The target is the hemolysin expression-modulating protein Hha, from Gammaproteobacteria.

Target sequence: MQHKNKIEWLLQFRRYSTKETVEKMAERIAERLDGNEYLYFQSAVDHRLAELTMNRLYDKIPAKVWHYVK

Starting nanobody (VHH), numbered sequentially along the chain: QVQLQESGGGLVQPGGSLRLSCAASGFTLSDYNVYWVRQAPEKGLEWVSTIYPGGGNTYYKDSVKGRFTVSRDNAKNTLYLQMNSLKPEDAAQYYCAASDDSGYYSTLYRGQGTQVTVSS

Predicted starting complex, target first:
């Protein structure tokens, strides 16, 4: 019953400083998740990738930023 | 009411094609991060594809790259997953899910799924 919400996942991914590391860790973790926790996890990964793209932390990702996230 | 509805699943032979639809009502789908995920009976939930808001980039799991393509019809508020060269390991219940980035807590919507069966 140890399901993380989006912020708990985001804080974990904020430990990683490159998109490559975030993507690699996300791939490993995703294999162990299911249900809604997986979807909250994916939202946190996307949030962190956007932060790394723009080199800043956000409480909410501005809509225009998503066009730059690769 | 807010809804996502998947459709387009069915039975197909290996090497065949299907196109899944993810139709949204009650919200504008292109404002959300949208995910295609799937679940096979003997496996957990598996990520397939992500599409970012406003016609942003799309991403695919390595095992489906080159075979699956997401497309969008904003006038119909619908996403599509075109699945080509289907393999037995692609058989699963397919779901679309939408998540906004409302800060640290996302609003999450998910449909009931549509079944894809690949028989040899």
């Amino acid at each position: 019953m140890q399901h993380k919400n989006k912020i708990e996942w985001l804080l974990q991914f904020r430990r990683y400083s490159t998109k490559e590391t975030v993507e690699k860790m996300a791939e490993r973790i995703a294999e162990r998740l299911d249900g809604n926790e997986y979807l909250y996890f994916q939202s946190a990964v996307d949030h962190r990738l956007a932060e790394l793209t723009m080199n800043r932390l956000y409480d909410k990702i501005p809509a225009k930023v998503w066009h730059y996230v690769k | 009411q807010v809804q996502l509805q998947e459709s387009g699943g069915g039975l197909v032979q290996p090497g065949g094609s299907l196109r899944l639809s993810c139709a949204a009502s009650g919200f504008t789908l292109s404002d959300y991060n949208v995910y295609w995920v799937r679940q096979a009976p003997e496996k957990g939930l598996e990520w397939v594809s992500t599409i970012y808001p406003g016609g942003g980039n799309t991403y695919y799991k390595d095992s489906v790259k080159g075979r699956f393509t997401v497309s969008r019809d904003n006038a119909k508020n619908t996403l599509y997953l075109q699945m080509n060269s289907l393999k037995p390991e692609d058989a699963a219940q397919y779901y679309c899910a939408a998540s906004d980035d409302s800060g640290y807590y996302s609003t999450l919507y998910r449909g009931q799924g549509t079944q894809v069966t690949v028989s040899s």

All structures and binding effects described here are computed estimates and would need to be confirmed by experiment.

## Tyr35Ser

In the starting binder, which serves as the working design, Tyr35 of CDR1 rests against target Gln42 and hydrogen-bonds to target Asp46. In comparison, the binder carrying Tyr35Ser shows a loss of predicted affinity, and the mutation is discarded. No reliable binding arrangement emerges, but serine is probably too short to bring its hydroxyl to the target carboxylate or to replace the ring's packing.

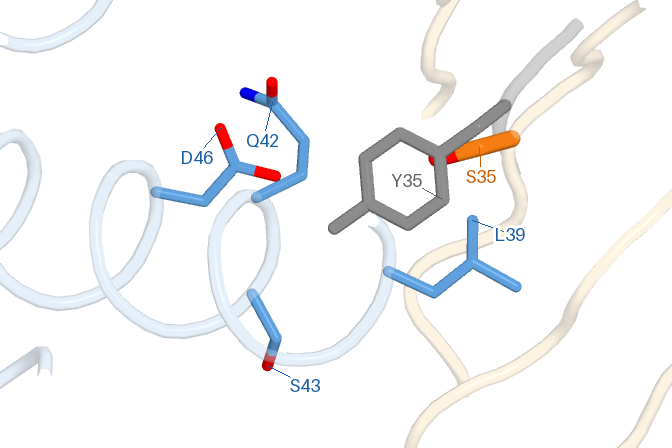
Tyr35Ser, with the old side chain in gray, the new one in orange, and target Leu39, Gln42, Ser43 and Asp46 in blue. Dashes in these pictures mark polar contacts in a single prediction; the text goes by what most predictions agree on, which may be fewer bonds.

## Ser106Arg

Binder Ser106, in CDR3, hydrogen-bonds to target Lys6 and Ser43. The Ser106Arg variant is predicted to lose affinity, so serine stays. The modelled complex is too uncertain to assign new contacts, although a long, positive side chain could plausibly crowd this site and repel the target lysine.

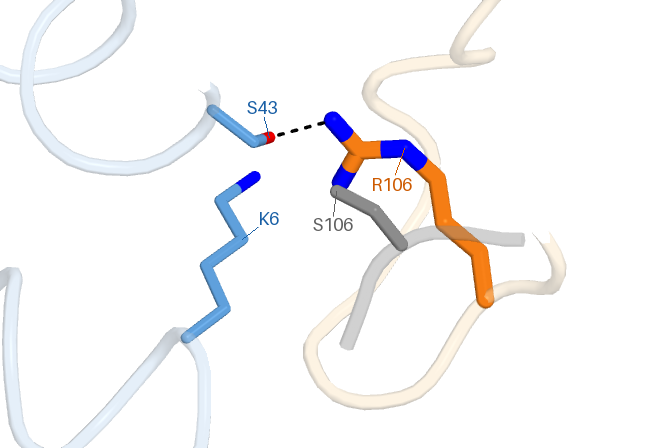
Ser106Arg beside target Lys6 and Ser43.

## Tyr52Trp and Tyr104Phe

This variant combines Tyr52Trp in CDR2 with Tyr104Phe in CDR3. Binder Tyr52 lies against target Asp46, Trp66 and Val69, hydrogen-bonding to the aspartate, while binder Tyr104 meets target Ile7, Leu10 and Asp59 and hydrogen-bonds to the last. In this binder, the pair reduces predicted binding and is not kept.

The variant cannot be placed on Hha with confidence. Each mutation removes a hydroxyl that engages a target aspartate, which may explain the loss, but their effects cannot be separated.

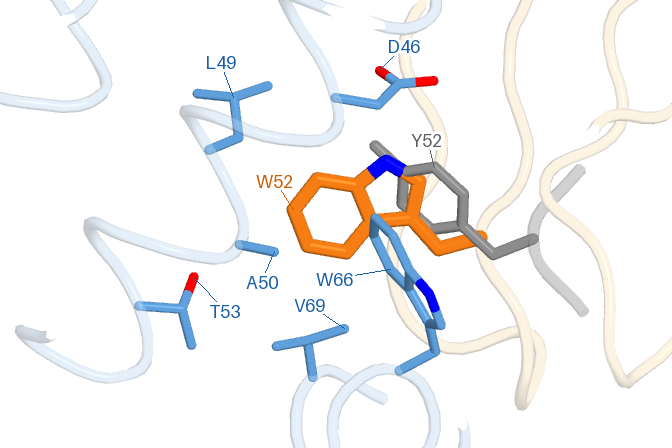
Tyr52Trp among target Asp46, Leu49, Trp66 and Val69.

## Ser106Ala

Ser106Ala removes the hydroxyl from the CDR3 serine that bonds to target Lys6 and Ser43. Were the binder to take on this mutation, the expected result would be essentially no change in binding, and the working design retains serine.

The alanine nestles against target Lys6 and Tyr40, while binder Tyr105 loses touch with target Ile7. The serine's hydrogen bonds thus appear dispensable, suggesting that arginine suffers here from its size or charge.

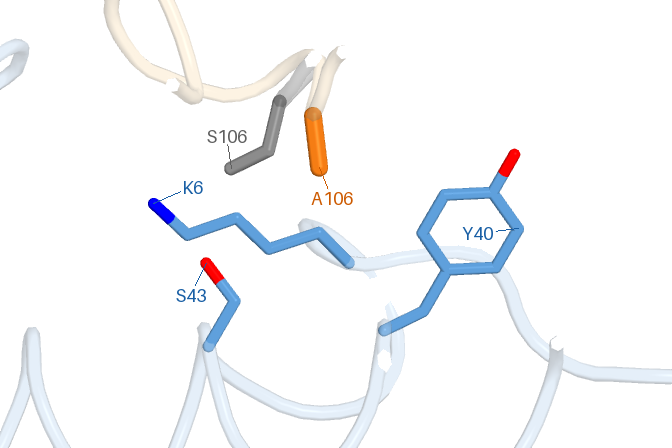
Ser106Ala with target Lys6, Tyr40 and Ser43.

## Tyr105Met and Leu108Ile

Tyr105Met and Leu108Ile both alter CDR3, where the tyrosine contacts target Ile7 and the leucine covers target Asn36, Leu39 and Tyr40. The variant is predicted to bind about as well as the working design and is not adopted.

The methionine finds no lasting partner, and the isoleucine keeps target Leu39 and Tyr40 but not Asn36. Unless the mutations offset each other, the lost contacts probably contribute little.

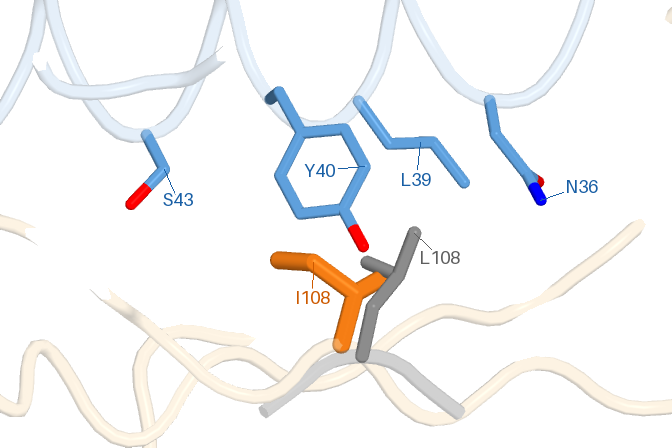
Leu108Ile facing target Asn36, Leu39, Tyr40 and Ser43.

## Gly103Ser

Gly103Ser adds a small polar side chain to a CDR3 residue whose backbone hydrogen-bonds to target Lys6. Computed affinity is higher than that of the working design, and the mutation is carried forward.

Binder Ser103 lies against target Asp59 and hydrogen-bonds to its backbone through both main chain and side chain. Elsewhere, binder Val37 gains contact with target Leu39, binder Tyr105 leaves target Ile7, and binder Ser106 trades its hydrogen bonds for packing against target Lys6. The gain may come from anchoring the loop to the target's backbone while limiting the flexibility that glycine allows.

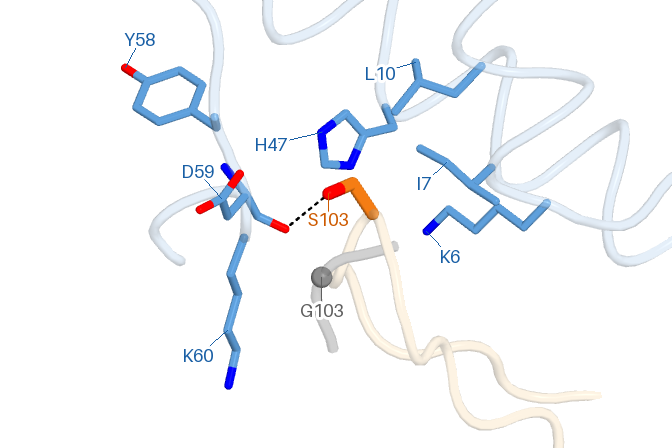
Gly103Ser near target Lys6, Tyr58, Asp59 and Lys60.

## Asp101Glu

Binder Asp101, in CDR3, now contacts target Lys60, Ile61 and Trp66, and its backbone hydrogen-bonds to target His47 and Ile61. Compared with the working design, the binder carrying Asp101Glu shows a loss of modelled affinity, so aspartate remains.

Glutamate forms a salt bridge with target Lys6 and a hydrogen bond to target Ser43, but binder Ser103 loses its entire hold on target Asp59. The longer side chain seems to gain its new partners at the expense of the neighbouring loop's fit.

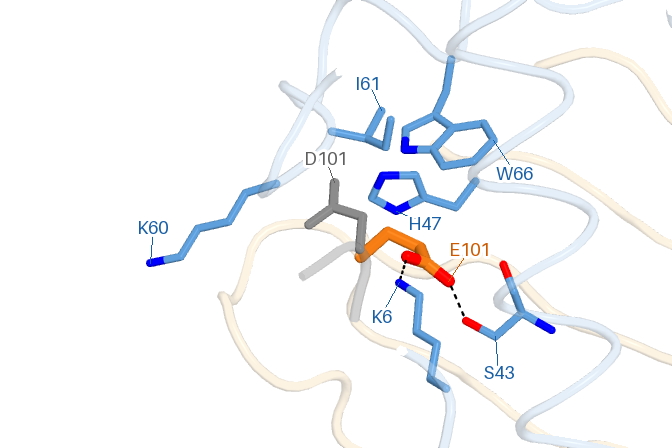
Asp101Glu with target Lys6, Ser43, His47, Lys60, Ile61 and Trp66.

## Asn33Asp

Binder Asn33, in CDR1, rests against target Trp66. The Asn33Asp variant is predicted to lose a great deal of affinity and is set aside.

It has no dependable bound structure, but the starting design offers a clue, since there the asparagine hydrogen-bonds to target Asp46. Aspartate keeps nearly the same shape while placing a negative charge near that carboxylate, making repulsion a likely cause.

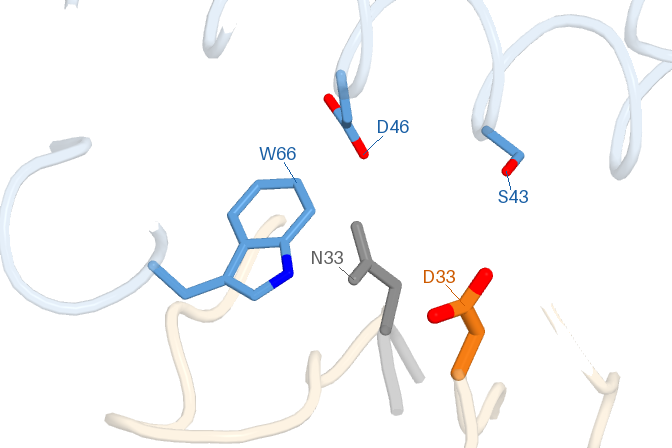
Asn33Asp beside target Ser43, Asp46 and Trp66.

## Leu108Trp

Leu108Trp enlarges the CDR3 side chain that covers target Asn36, Leu39 and Tyr40. In this binder, the mutation reduces predicted binding, and leucine is retained. Where the variant would sit is unclear, but the broad, rigid indole may fit this stretch of helix less readily than an aliphatic side chain.

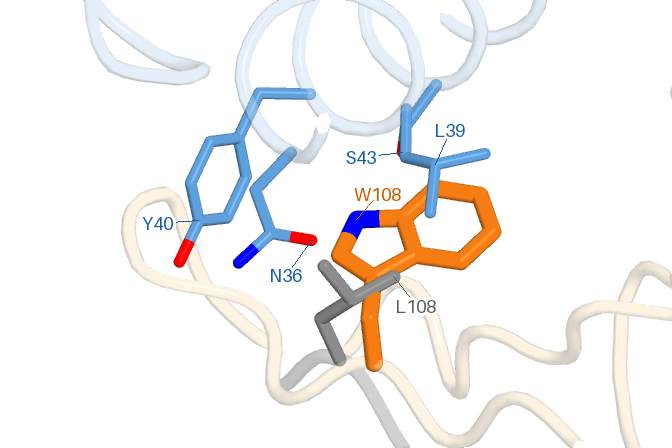
Leu108Trp against target Asn36, Leu39, Tyr40 and Ser43.

## Ser99Ile and Tyr104Pro

Ser99Ile and Tyr104Pro replace a CDR3 serine that hydrogen-bonds to target Ser43 and a tyrosine that now leans on target Asp59. When the binder takes on both, the result is an improvement in predicted binding, and this variant becomes the working design.

Binder Ile99 presses against target Tyr40 and Ser43, whereas binder Pro104 only grazes target Ile7. Binder Asp101 loses its packing with target Ile61 and Trp66, and binder Ser103 loses its main-chain bond to target Asp59. Added nonpolar packing, a stiffer loop, or both could outweigh these losses, and neither mutation can be credited alone.

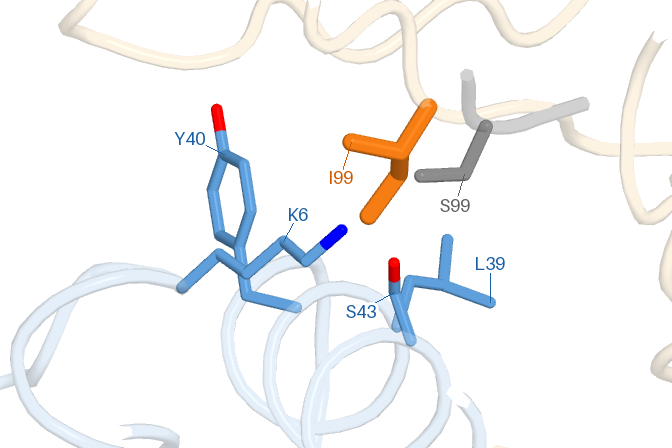
Ser99Ile with target Lys6, Leu39, Tyr40 and Ser43.

## Asp101Arg

Asp101Arg reverses the charge of a CDR3 residue that, in the updated working design, lies against target Lys6 and forms a salt bridge with it. The variant is predicted to bind the target worse and is dropped.

Arginine turns to target Ala63 and Trp66, and nearby contacts rearrange, with binder Ser106 leaving target Lys6. The new packing probably fails to repay the lost attraction to that lysine. Since glutamate is also unfavourable in an earlier design, length may matter here as well as charge.

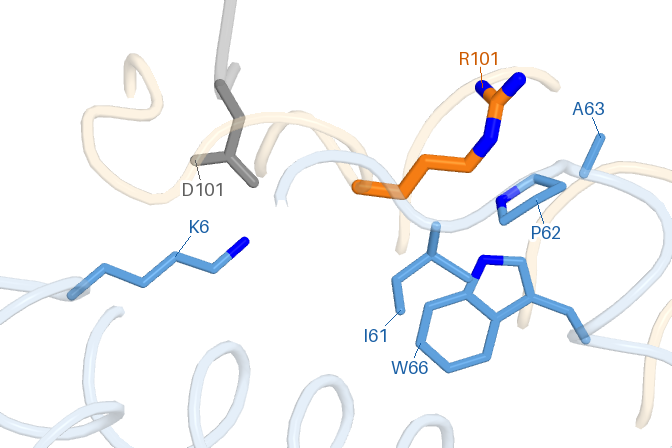
Asp101Arg, with the old binder laid onto the new pose, near target Lys6, Ile61, Ala63 and Trp66.

## Leu108Val

Leu108Val shortens the CDR3 residue spanning target Asn36, Leu39 and Tyr40. Predicted affinity is lower than that of the working design, which stays unchanged.

Valine still reaches target Asn36 and Tyr40 but misses Leu39. The tolerated isoleucine variant preserves that contact, so the site appears to need a side chain long enough to meet the target leucine, yet less bulky than tryptophan.

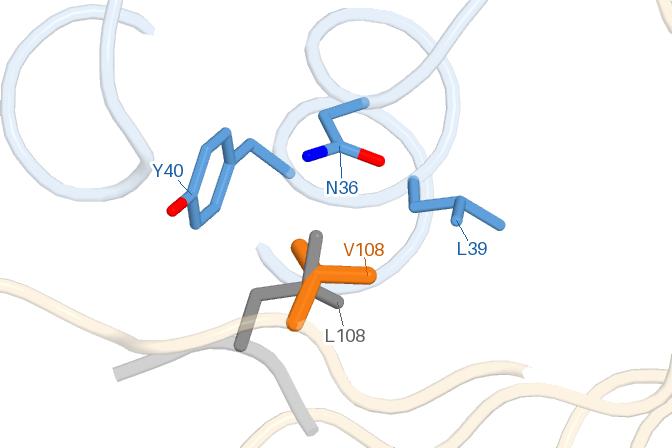
Leu108Val facing target Asn36, Leu39 and Tyr40.

## Asn33Trp

Asn33Trp places a large aromatic group at the CDR1 position touching target Trp66. Relative to the working design, the binder carrying it shows a large loss of computed affinity, and asparagine is kept.

No trustworthy complex is available to inspect, but crowding is a reasonable explanation. Together with the aspartate result, this suggests a preference for a compact, neutral residue.

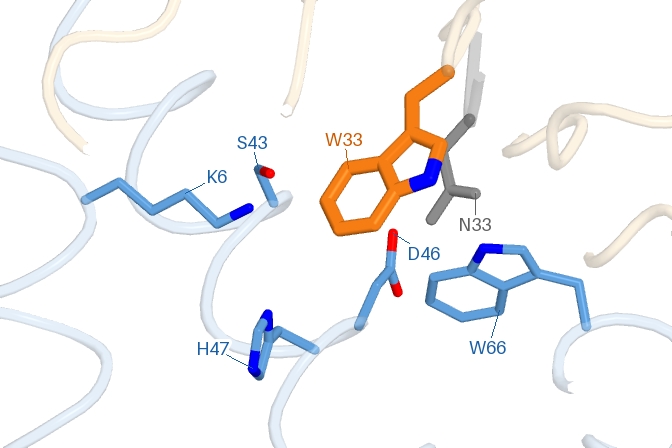
Asn33Trp among target Ser43, Asp46, His47 and Trp66.

## Pro53Gly

Binder Pro53, in CDR2, sits against target Trp66. The Pro53Gly variant gains substantially in predicted affinity and becomes the working design.

Glycine itself only brushes target Ala63, Trp66 and His67, so its own contacts do not explain the gain. Farther away, binder Leu45 reaches target Leu39, binder Asp100 forms a salt bridge with target Lys60, and binder Asp101 settles against the same lysine. Binder Asn57 gives up its hydrogen bond to the backbone of target Val69. Removing the proline ring may relax CDR2 and let the whole binder seat more favourably.

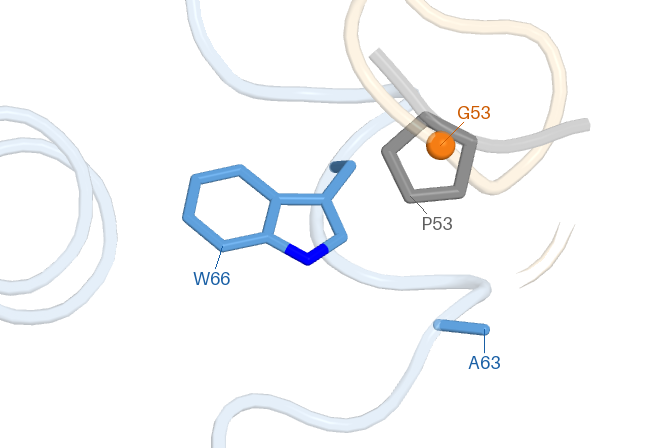
Pro53Gly beside target Ala63 and Trp66.

## Ile99Leu

Ile99Leu moves the branch point of the CDR3 side chain that now contacts target Leu39, Tyr40 and Ser43. In this binder, it sharply reduces predicted binding and is rejected.

Leucine touches the same target residues, but binder Asp100 and Ser102 lose their polar links to target Lys60, and binder Asp101 loses its packing with target Lys6. Isoleucine, which branches next to the backbone, may hold the adjoining loop in a more suitable shape, although the contacts only partly explain so large an effect.

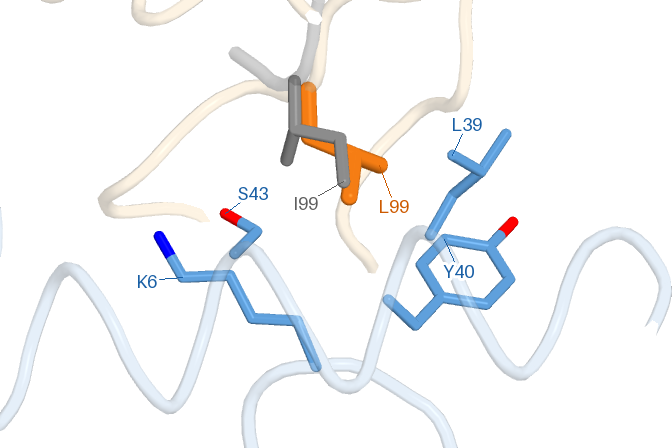
Ile99Leu with target Lys6, Leu39, Tyr40 and Ser43.

## Ile99Tyr

Ile99Tyr puts an aromatic ring in place of the same isoleucine, opposite target Leu39, Tyr40 and Ser43. Were the binder to adopt it, the expected result would be a severe loss of binding, so isoleucine stays. The bound geometry is uncertain, but tyrosine may be too large for the space, and like leucine it lacks a branch next to the backbone.

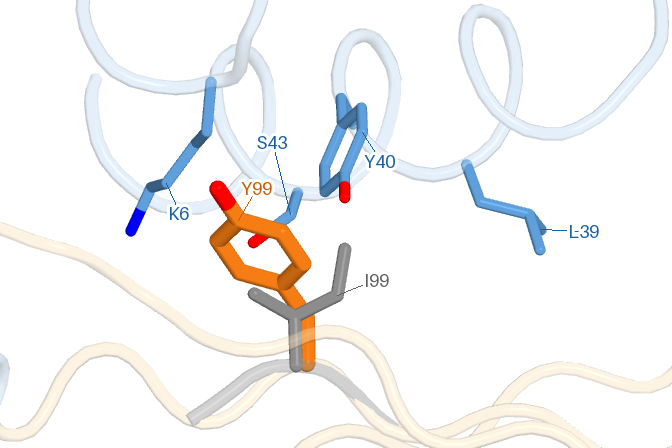
Ile99Tyr near target Lys6, Leu39, Tyr40 and Ser43.

## Gly53Ala

Gly53Ala adds a methyl group where CDR2 skims target Ala63, Trp66 and His67. The variant is predicted to bind about as well as the working design, which keeps glycine.

Alanine makes firmer contact with target Ala63 and Trp66, and binder Asn57 regains its bond to target Val69. Meanwhile, binder Asp31 leaves target Ala63, and the salt bridge between binder Asp100 and target Lys60 disappears. The benefit of Pro53Gly therefore probably owes more to removing proline than to glycine itself or to that salt bridge.

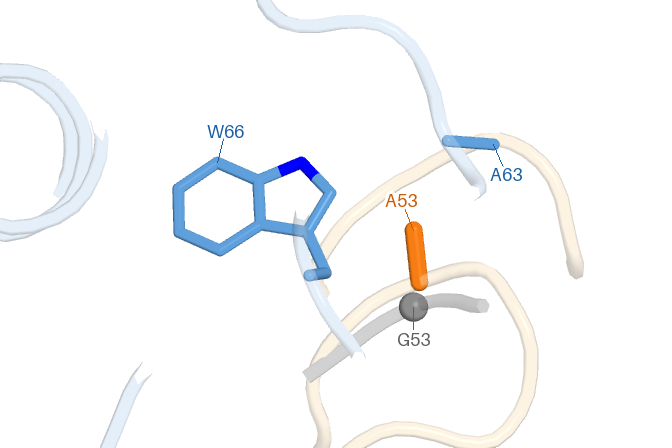
Gly53Ala beside target Ala63 and Trp66.

## Ile99Leu and Asp100Ser

Ile99Leu and Asp100Ser change adjacent CDR3 residues, the first lying against target Leu39, Tyr40 and Ser43 and the second salt-bridged to target Lys60. Computed affinity is far lower than that of the working design, and neither mutation is kept.

Leucine retains the isoleucine's partners, and the serine's backbone hydrogen-bonds to target Lys6. Binder Asp101 trades its packing against target Lys6 for contact with target Ile61, while binder Leu45 leaves target Leu39. Because Ile99Leu alone causes a large predicted loss, this variant says little about the cost of Asp100Ser.

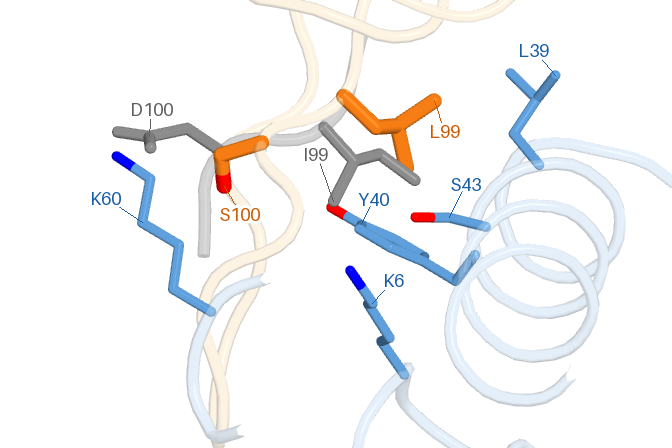
Ile99Leu and Asp100Ser with target Lys6, Leu39, Tyr40, Ser43 and Lys60.

## Ala97Leu

Binder Ala97, at the base of CDR3, touches target Leu39. In comparison to the working design, the binder carrying Ala97Leu shows a large loss of predicted affinity, and alanine is retained. The variant has no well-defined placement on Hha. With binder Val37, Leu45, Ile99 and Leu108 already surrounding the target leucine, there is probably no room for a larger side chain.

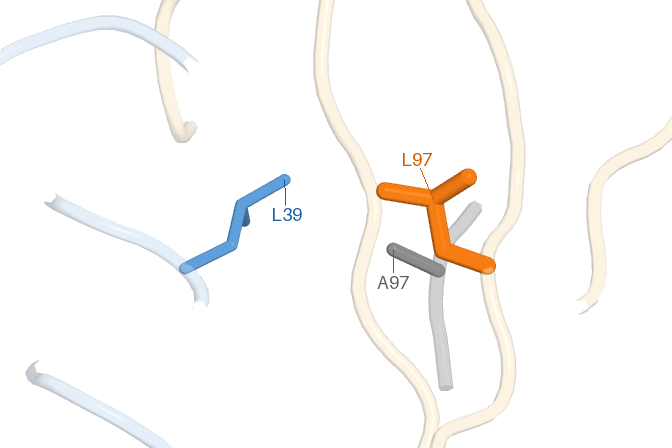
Ala97Leu next to target Leu39.

## The resulting design

The best design overall carries Pro53Gly, Ser99Ile, Gly103Ser and Tyr104Pro. It is predicted to bind far better than the starting nanobody, and its interface is modelled with confidence.

Final sequence: QVQLQESGGGLVQPGGSLRLSCAASGFTLSDYNVYWVRQAPEKGLEWVSTIYGGGGNTYYKDSVKGRFTVSRDNAKNTLYLQMNSLKPEDAAQYYCAAIDDSSPYSTLYRGQGTQVTVSS

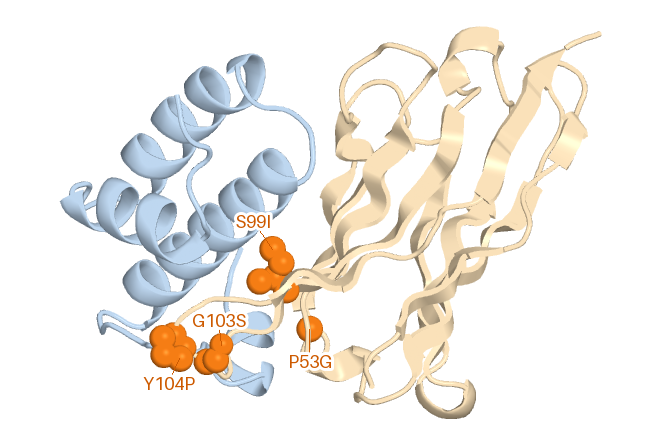
The final complex, with Hha in pale blue, the binder in pale orange, and the side chains that differ from the start as orange spheres.

## What Hha asks of a binder

The predictions favour closely fitted nonpolar side chains around target Leu39 and Tyr40. On the binder, this means a small alanine at 97, isoleucine at 99, and leucine or possibly isoleucine at 108, with framework Val37, Leu45 and Trp47 covering the adjoining surface. Extra bulk at 97, 99 or 108 is disfavoured, as are the subtler changes to leucine at 99 and valine at 108.

Around target Asp46 and Trp66, the favoured binder keeps the hydrogen-bonding Tyr35 and a compact, neutral Asn33, avoiding negative charge or a large ring at the latter position. Binder Tyr52 also engages this patch, although its importance is not tested alone. At binder position 53, glycine or alanine is preferred to proline.

Toward target Lys6 and Lys60, the predictions favour short acidic or polar CDR3 residues, with aspartate at 101, serine over glycine at 103, and serine at 106, where alanine also serves. Glutamate at 101 and arginine at 101 or 106 are best avoided. Throughout this loop, predicted binding appears to depend as much on how a side chain positions its neighbours as on the contacts it makes itself.